Our target is the putative snRNP Sm-like protein from Methanopyri: MRPHDCLRDFLDDIVIVELKTGKTLRGRLVSFDGHLNLVLDDCVEIDEDSEVRLGRVLIRGDSVTLISPAEVG

Our starting antibody Fv, numbered sequentially along each chain, is: VH: EVQLVESGGGLVQPGGSLRLSCAASGFTSDKYYIHWVRQAPGKGLEWVASIYMKTGNAYYADSVKGRFTISADTSKNTAYLQMNSLRAEDTAVYYCARFTWVYIGRSFPLESYWGQGTLVTVSS VL: DIQMTQSPSSLSASVGDRVTITCRASQDINNRLAWYQQKPGKAPKLLIYSASSLQSGVPSRFSGSRSGTDFTLTISSLQPEDFATYYCQQLSPFGGELTFGQGTKVEIK

The predicted pose of the binder on its target:
Amino acid sequence: MRPHDCLRDFLDDIVIVELKTGKTLRGRLVSFDGHLNLVLDDCVEIDEDSEVRLGRVLIRGDSVTLISPAEVG
Amino acid sequence: EVQLVESGGGLVQPGGSLRLSCAASGFTSDKYYIHWVRQAPGKGLEWVASIYMKTGNAYYADSVKGRFTISADTSKNTAYLQMNSLRAEDTAVYYCARFTWVYIGRSFPLESYWGQGTLVTVSS
Amino acid sequence: DIQMTQSPSSLSASVGDRVTITCRASQDINNRLAWYQQKPGKAPKLLIYSASSLQSGVPSRFSGSRSGTDFTLTISSLQPEDFATYYCQQLSPFGGELTFGQGTKVEIK
């Protein structure tokens, strides 16, 4: 299984991204590169107390612990 | 209500074939994996195969590569496991399962859904 | 390839006992670990996700913890309904693959 193939499946979908810092991001996966760096659009940083809108962000591949499609509950 | 229902298990001779179905209902999208997990009598859980329903992209455990094929019919929200060249060690209860991260406000729980399983017996 | 090594393979305990089950990952998986309970003839039931997050509807006597690559499921006061087999499972960072521990059977002493 190759991470690149999974990321291709998630293109243009809403994803949740967990970072090594413990932060959780939600956004639309716009693109990724060969180093698994991600571009999310309409990105929001989520914690217990707040949601912070970040807009379009670049996420370094080495900071990601998990990426998955997510559903609104 | 989310529900998974397996079917297609039964008794088959070594070298034979069998197709399992996992019918999913209560879902509103195709952006999820369906997983097959099997459990031999008295043994632990073993992952078999997975498919991403939206794209049909499939993943296999080494023990079944080349013999099993997982596929999806998104119009029916159903995944299939075609099992060929069956062996005695493939005897197991086969579960289908779905795991989905869901966001609810600021919460991000994991939802876990399993069928009740279907028994496959490979025996002379 | 991630391997999950679960111990012990079985244990005997009495109602009211504190029970601890461990699972070791072969490499760093951060908090990507779930715990399941399975009773005979039933599908597994999710207890804990993300190493320590208690699933809705699961009694608070269940808890999970992480120290590096070592993960622990604790039942603070074992109840009759807790006699079952428990599995840890690594959550895939990109989806698709699943990896289970070998299981721990909890039996009545």
């Amino acid at each position: 299984m190759r991470p690149h193939d999974c990321l291709r499946d998630f293109l243009d979908d809403i994803v949740i991204v967990e970072l090594k810092t413990g932060k959780t991001l939600r956004g639309r996966l716009v693109s990724f590169d060969g180093h698994l760096n991600l571009v999310l659009d309409d990105c929001v940083e989520i914690d217990e107390d707040s949601e912070v809108r970040l807009g379009r962000v670049l996420i370094r591949g080495d900071s990601v612990t998990l990426i998955s499609p997510a559903e609104v509950g | 209500e989310v529900q998974l229902v397996e079917s297609g298990g039964g008794l088959v001779q070594p070298g034979g074939s069998l197709r399992l179905s996992c019918a999913a209902s209560g879902f509103t999208s195709d952006k999820y994996y369906i997983h097959w997990v099997r459990q031999a009598p008295g043994k632990g859980l073993e992952w078999v195969a997975s498919i991403y329903m939206k794209t049909g992209n499939a993943y296999y455990a080494d023990s079944v590569k080349g013999r099993f094929t997982i596929s999806a019919d998104t119009s029916k929200n159903t995944a299939y496991l075609q099992m060929n060249s069956l062996r005695a060690e493939d005897t197991a209860v086969y579960y289908c399962a779905r795991f989905t991260w869901v966001y609810i406000g600021r919460s991000f729980p994991l939802e876990s859904y399993w069928g009740q399983g279907t028994l496959v017996t490979v025996s002379s | 390839d991630i391997q999950m090594t679960q111990s012990p393979s079985s244990l005997s305990a009495s109602v009211g006992d504190r029970v601890t089950i461990t699972c070791r990952a072969s490499q760093d998986i951060n908090n990507r670990l779930a715990w399941y309970q399975q009773k005979p003839g039933k599908a597994p039931k999710l207890l804990i996700y993300s190493a320590s997050s208690l699933q809705s509807g699961v009694p608070s006597r269940f808890s999970g913890s992480r120290s590096g690559t070592d993960f622990t499921l604790t039942i603070s006061s074992l109840q009759p309904e807790d006699f079952a087999t428990y599995y840890c499972q690594q959550l895939s960072p990109f989806g698709g693959e699943l990896t289970f521990g070998q299981g721990t059977k909890v039996e009545i002493k």

Every structure and binding effect here is predicted, not measured.

## Mutant 1

We begin with heavy Y33T and light R32K. The tyrosine rests against target F10, while the arginine touches target L66 and hydrogen-bonds to the T65 backbone. With both mutations, the modelled complex seems far more loosely bound. No reliable pose emerges, so we can't apportion the blame.

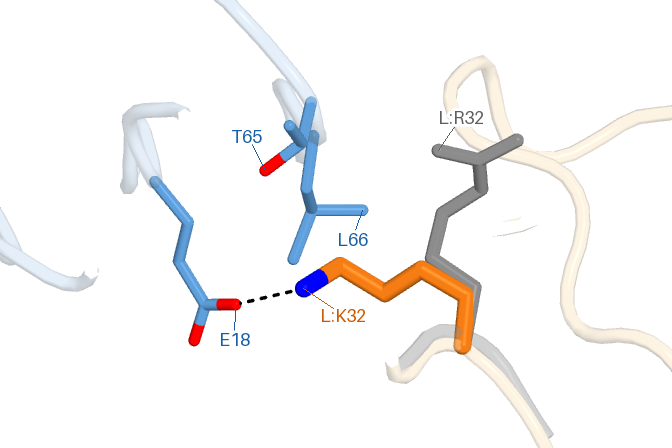
Light R32K near target E18, T65 and L66, with the old side chain gray, the new one orange and the target's residues blue. These views use one predicted model apiece and draw its polar contacts as dashes; the text goes by what most predictions agree on, which may be fewer bonds.

## Mutant 2

Next come heavy Y52R, T55N and R106G. On the target, the tyrosine touches D9, F10 and P69, the threonine hydrogen-bonds to D9, and the arginine meets I46, D49 and S50. This mutant is predicted to bind less tightly than the parent, our best design so far. Heavy R52 pairs with target D13 and heavy N55 keeps the hydrogen bond, but the glycine loses contact and the pose shifts. Lost packing may outweigh the new salt bridge.

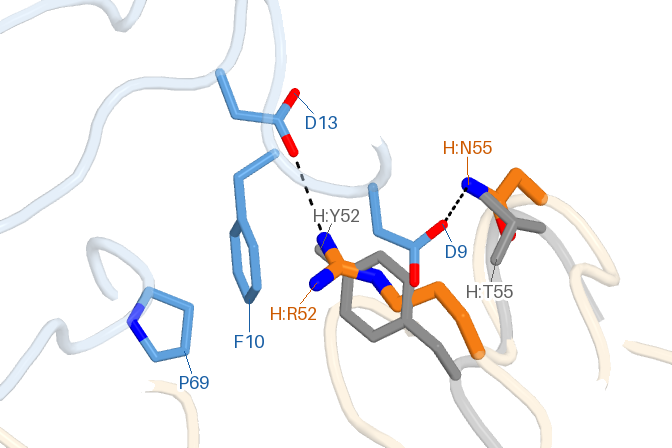
Heavy Y52R and T55N with target D9, F10, D13 and P69.

## Mutant 3

Heavy Y52D and R106E put acids where the parent touches target D9 and D49, respectively. Predicted binding is greatly diminished. There is no dependable pose, though repulsion between like charges is a plausible cause.

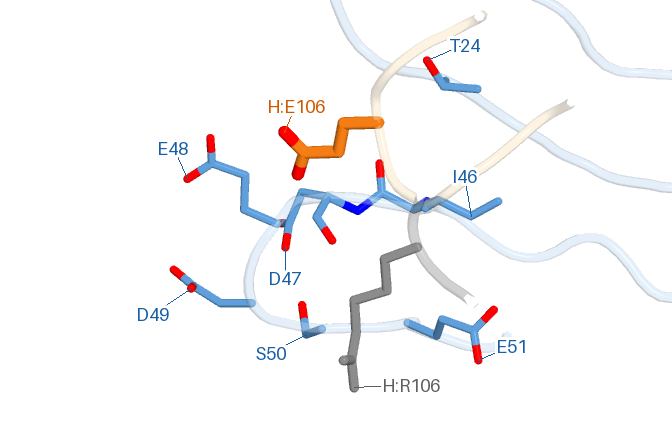
Heavy R106E, overlaid on the parent's pose, near target I46, D49 and S50.

## Mutant 4

Light P93M replaces a proline whose backbone hydrogen-bonds to that of target I67. With methionine, the modelled complex seems more tightly bound. The bond survives, and the longer side chain reaches target V64 and T65, probably adding useful packing. This becomes the parent.

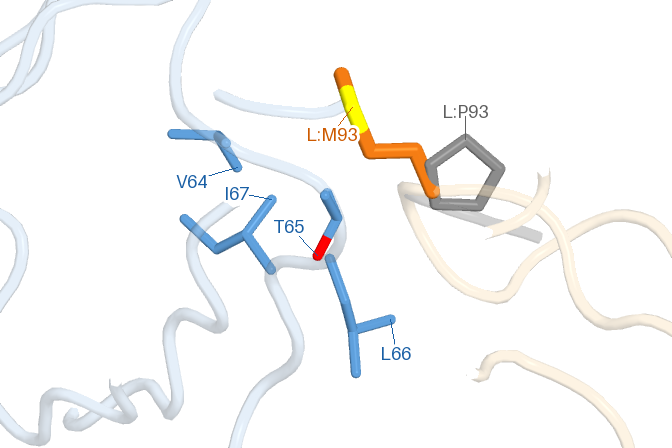
Light P93M beside target V64 through I67.

## Mutant 5

Now we combine heavy Y52R, at the target F10 contact, with light N30S and M93Y, where both old residues touch target T65. We get much weaker predicted binding. Without a trustworthy pose, contacts can't tell us why.

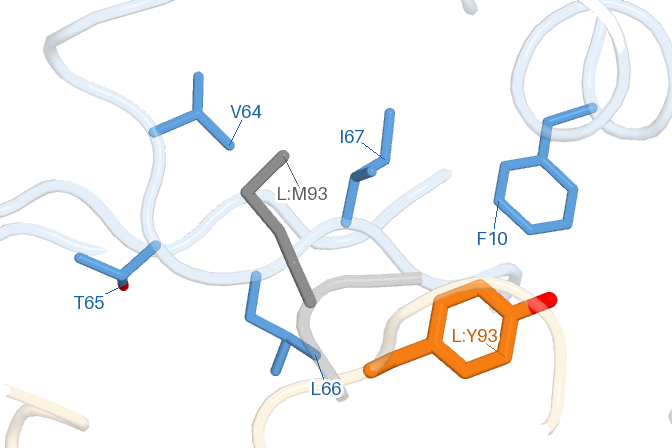
Light M93Y, overlaid on the parent's pose, near target F10 and V64 through I67.

## Mutant 6

Light N30S returns alongside heavy W101F. The asparagine touches target T65; the tryptophan lies against target L66 and shares a backbone hydrogen bond with E71. Computed binding is enhanced. Those contacts persist, the phenylalanine also reaches target I16 and S68, and light N31 gains a hydrogen bond to target E18. The smaller ring may fit better, but either mutation could be responsible. We carry both forward.

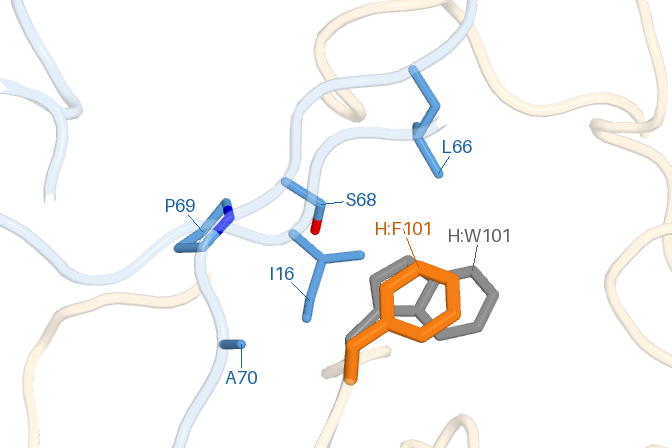
Heavy W101F among target I16, L66 and S68.

## Mutant 7

Take heavy F108L with light R32N. The phenylalanine covers target I16, T24 and I46, and the arginine holds target T65 and L66. With this pair, the modelled complex seems looser. The asparagine preserves the arginine's contacts, but the leucine reaches only target I16, which suggests lost hydrophobic coverage.

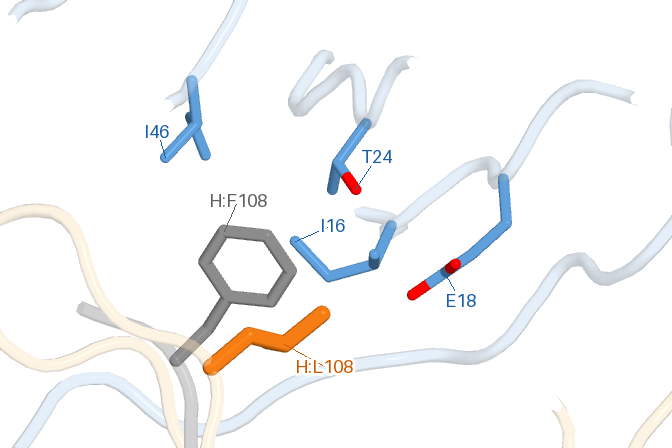
Heavy F108L with target I16, T24 and I46.

## Mutant 8

What if heavy F108G removes that same side chain altogether? The mutant is predicted to bind less tightly than the parent. Glycine makes no lasting contact, and heavy R106 slips off target I46 and S50, so the ring may also support its own loop.

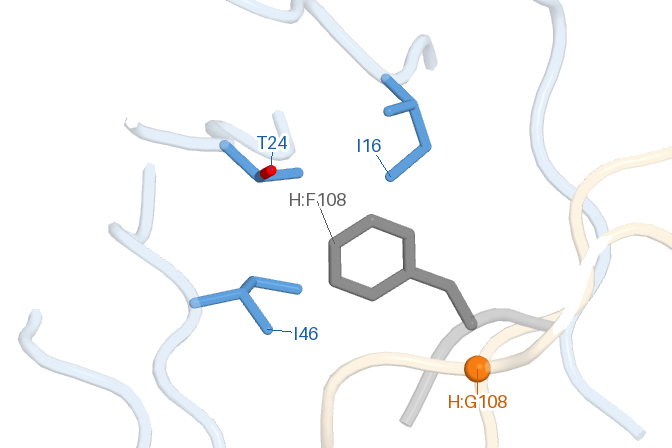
Heavy F108G with target I16, T24 and I46.

## Mutant 9

Here is heavy Y52R alone, replacing the ring against target D9, F10 and P69. Predicted binding falls sharply. Yet the arginine forms salt bridges with target D9 and D13. Look at its neighbours, though: heavy K31 loses target D13, and heavy Y33 loses target F10. The arginine apparently makes its contacts at their expense.

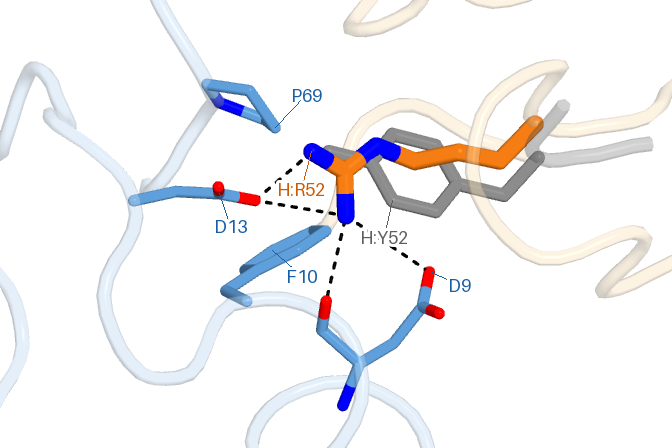
Heavy Y52R with target D9, F10, D13 and P69.

## Mutant 10

Now we try heavy Y52F and Y103E with light S50Y. Heavy Y52 sits on target F10, heavy Y103 spans target I14, R26 and A70 through V72, and the serine grazes target E18. With all three, the modelled complex seems more loosely bound. The glutamate keeps the backbone hydrogen bonds and pairs with target R26, but the ring's broad packing is gone. That may cost more than light Y50 gains at target E18 and L66, although heavy Y52F could also contribute.

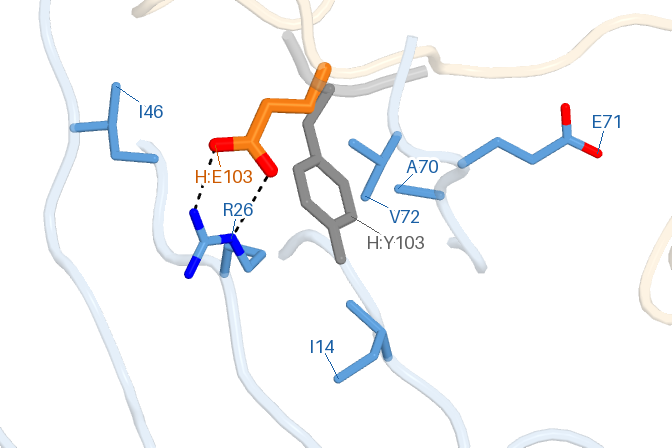
Heavy Y103E among target I14, R26 and A70 through V72.

## Mutant 11

Heavy Y52F alone removes just the hydroxyl from the ring touching target D9, F10 and P69. This mutant is expected to bind less tightly than the parent. The ring keeps all three partners, while light N31 loses its hydrogen bond to target E18. The hydroxyl seems to matter, but the local contacts don't show why.

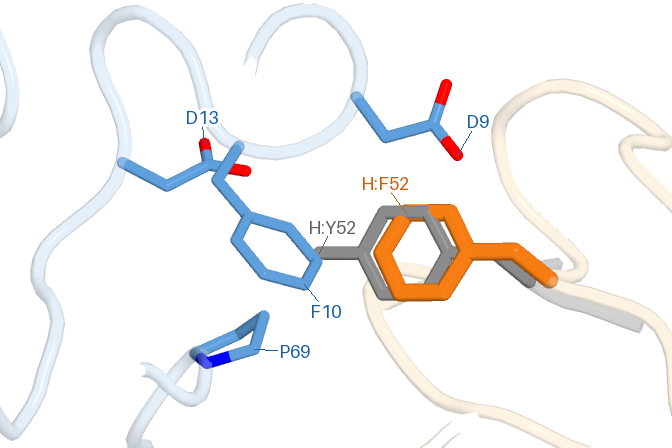
Heavy Y52F with target D9, F10 and P69.

## Mutant 12

Heavy Y33K changes a contact with target F10, while heavy F101W and light R32T change two with target L66. Computed binding is greatly diminished. The pose is too uncertain to read, so we can't single out the returning tryptophan or either companion.

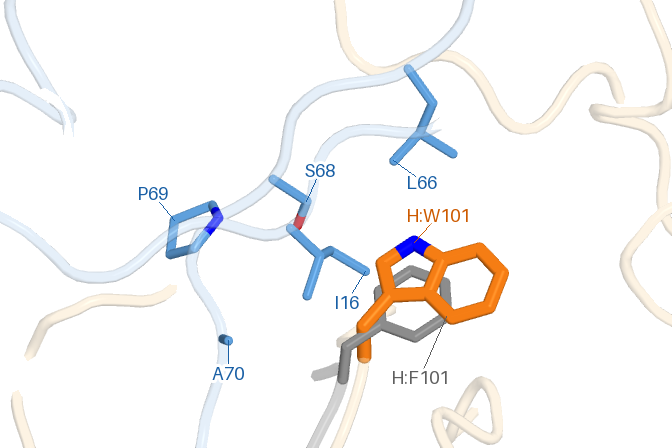
Heavy F101W near target I16, L66 and S68.

## Mutant 13

Consider heavy Y52R, V102T and F108W, whose old side chains touch the target around F10, G73 and I16, respectively. With these, the modelled complex seems far looser. The tryptophan trades target T24 and I46 for E18, L66 and S68, the threonine only brushes the target, and the arginine again pairs with target D13. Given its result alone, heavy Y52R is our likeliest suspect.

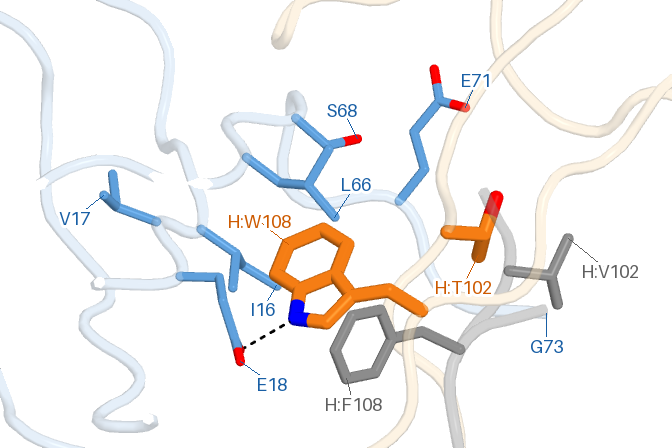
Heavy F108W and V102T near target I16, E18, L66 and G73, with the parent overlaid on the new pose.

## Mutant 14

Heavy R98Y replaces an arginine that forms a salt bridge with target E71. This mutant is predicted to bind far less tightly. The tyrosine hardly reaches the glutamate, which suggests that the charge pair is an important anchor.

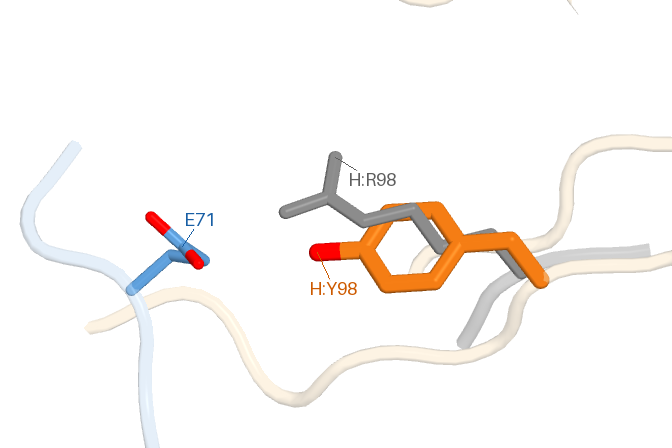
Heavy R98Y beside target E71.

## Mutant 15

Light S92L enlarges a residue that only skims target L66. Predicted binding drops steeply. The leucine finds no stable partner, while heavy Y52 loses target P69 and heavy F101 loses target L66. Despite some gains elsewhere, the added bulk may disturb how the loops sit.

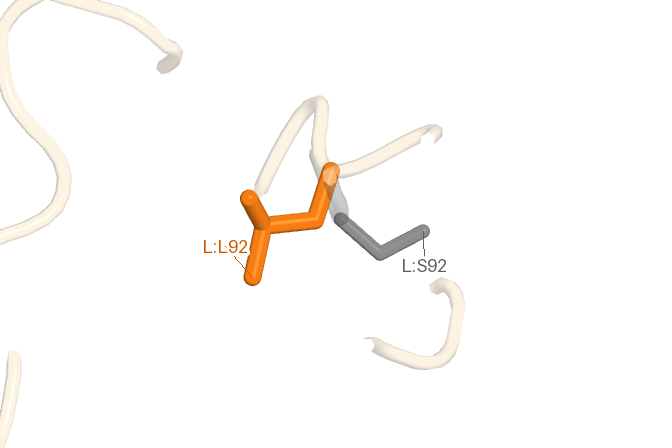
Light S92L, with no target residue close enough to draw.

## Mutant 16

Next are heavy K54A, G105R and F108I. The lysine pairs with target D13, the glycine grazes target R26 and E51, and the phenylalanine covers target I16, T24 and I46. With these, the modelled complex seems about as tightly bound, and we keep the parent. The salt bridge goes and the arginine adds little contact, but the isoleucine retains target I16 and I46. Heavy Y103 picks up target I46 and E51, perhaps offsetting the losses.

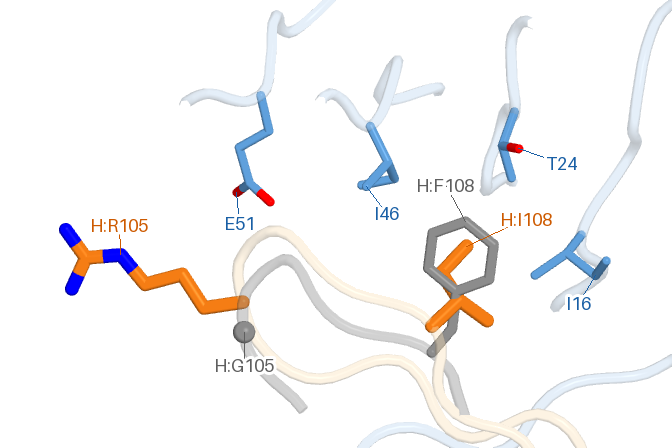
Heavy F108I and G105R with target I16, T24, I46 and E51.

## Mutant 17

Heavy Y33V changes one of the rings resting on target F10. This mutant is predicted to bind much more weakly than the parent. Valine makes no consistent contact, probably because it is too short to reach.

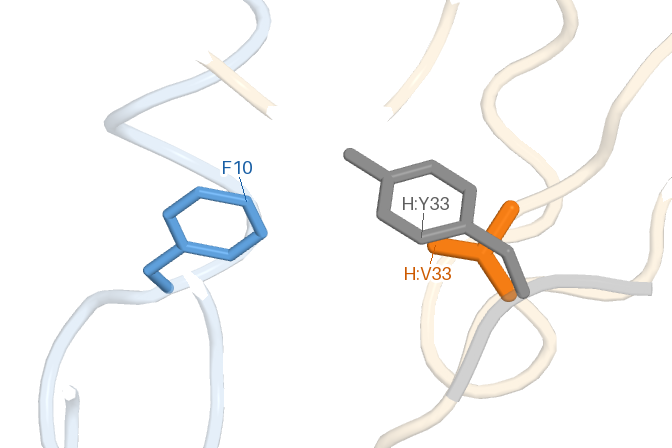
Heavy Y33V beside target F10.

## Mutant 18

Heavy V102T and I104S alter two residues touching target G73, and light L91S alters one that brushes target L66. Predicted binding is enhanced, and we keep all three. The threonine stays on target G73, neither serine holds a contact, and light M93 gains target L66. Smaller, polar side chains may let the loops settle, but we can't credit any one mutation.

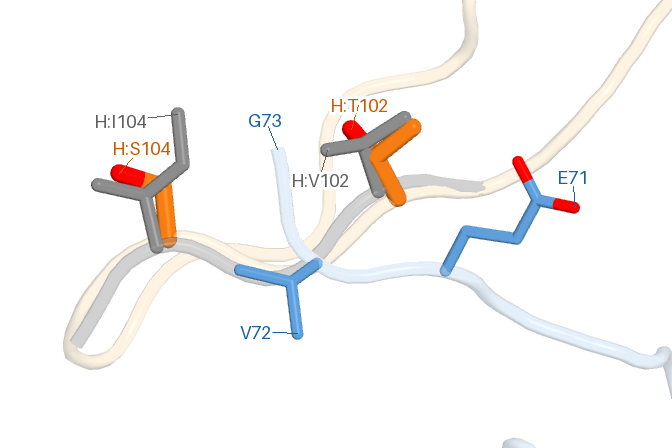
Heavy V102T and I104S near target E71, V72 and G73.

## What this target wants

Mutant 18 is our best design, with far stronger predicted binding than the start. It carries heavy W101F, V102T and I104S, and light N30S, L91S and P93M: VH: EVQLVESGGGLVQPGGSLRLSCAASGFTSDKYYIHWVRQAPGKGLEWVASIYMKTGNAYYADSVKGRFTISADTSKNTAYLQMNSLRAEDTAVYYCARFTFTYSGRSFPLESYWGQGTLVTVSS VL: DIQMTQSPSSLSASVGDRVTITCRASQDISNRLAWYQQKPGKAPKLLIYSASSLQSGVPSRFSGSRSGTDFTLTISSLQPEDFATYYCQQSSMFGGELTFGQGTKVEIK

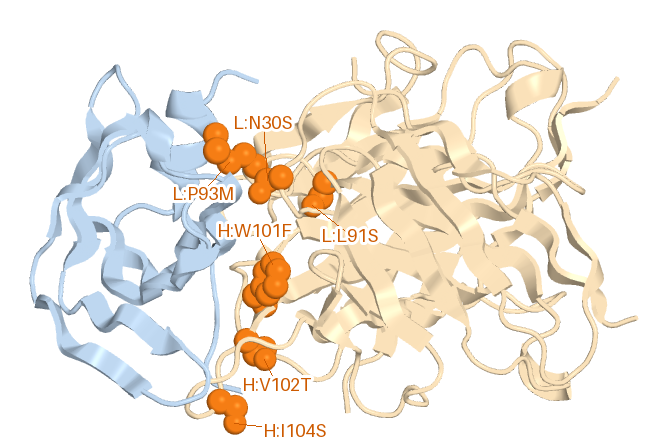
The whole final complex, with the target pale blue, the binder pale orange and the side chains that differ from the start as orange spheres.

So what do the predictions favor? Around target D9 and F10, they favor tyrosines at heavy 33 and 52, and opposite target E71, arginine at heavy 98. Along target V64 through S68, they favor methionine at light 93 and, less certainly, phenylalanine at heavy 101. Both combine hydrophobic packing with backbone hydrogen bonds, as does heavy Y103 near the target's tail. Heavy 108 appears to need a hydrophobic side chain reaching both target I16 and I46. Light R32 and F94 also sit in the interface, though no mutant isolates them.

The predictions argue against shortening heavy 33, adding bulk at light 92 and, probably, facing the target's acidic patches with more acid. They also warn us against trading a well-packed ring for a salt bridge, especially at heavy 52.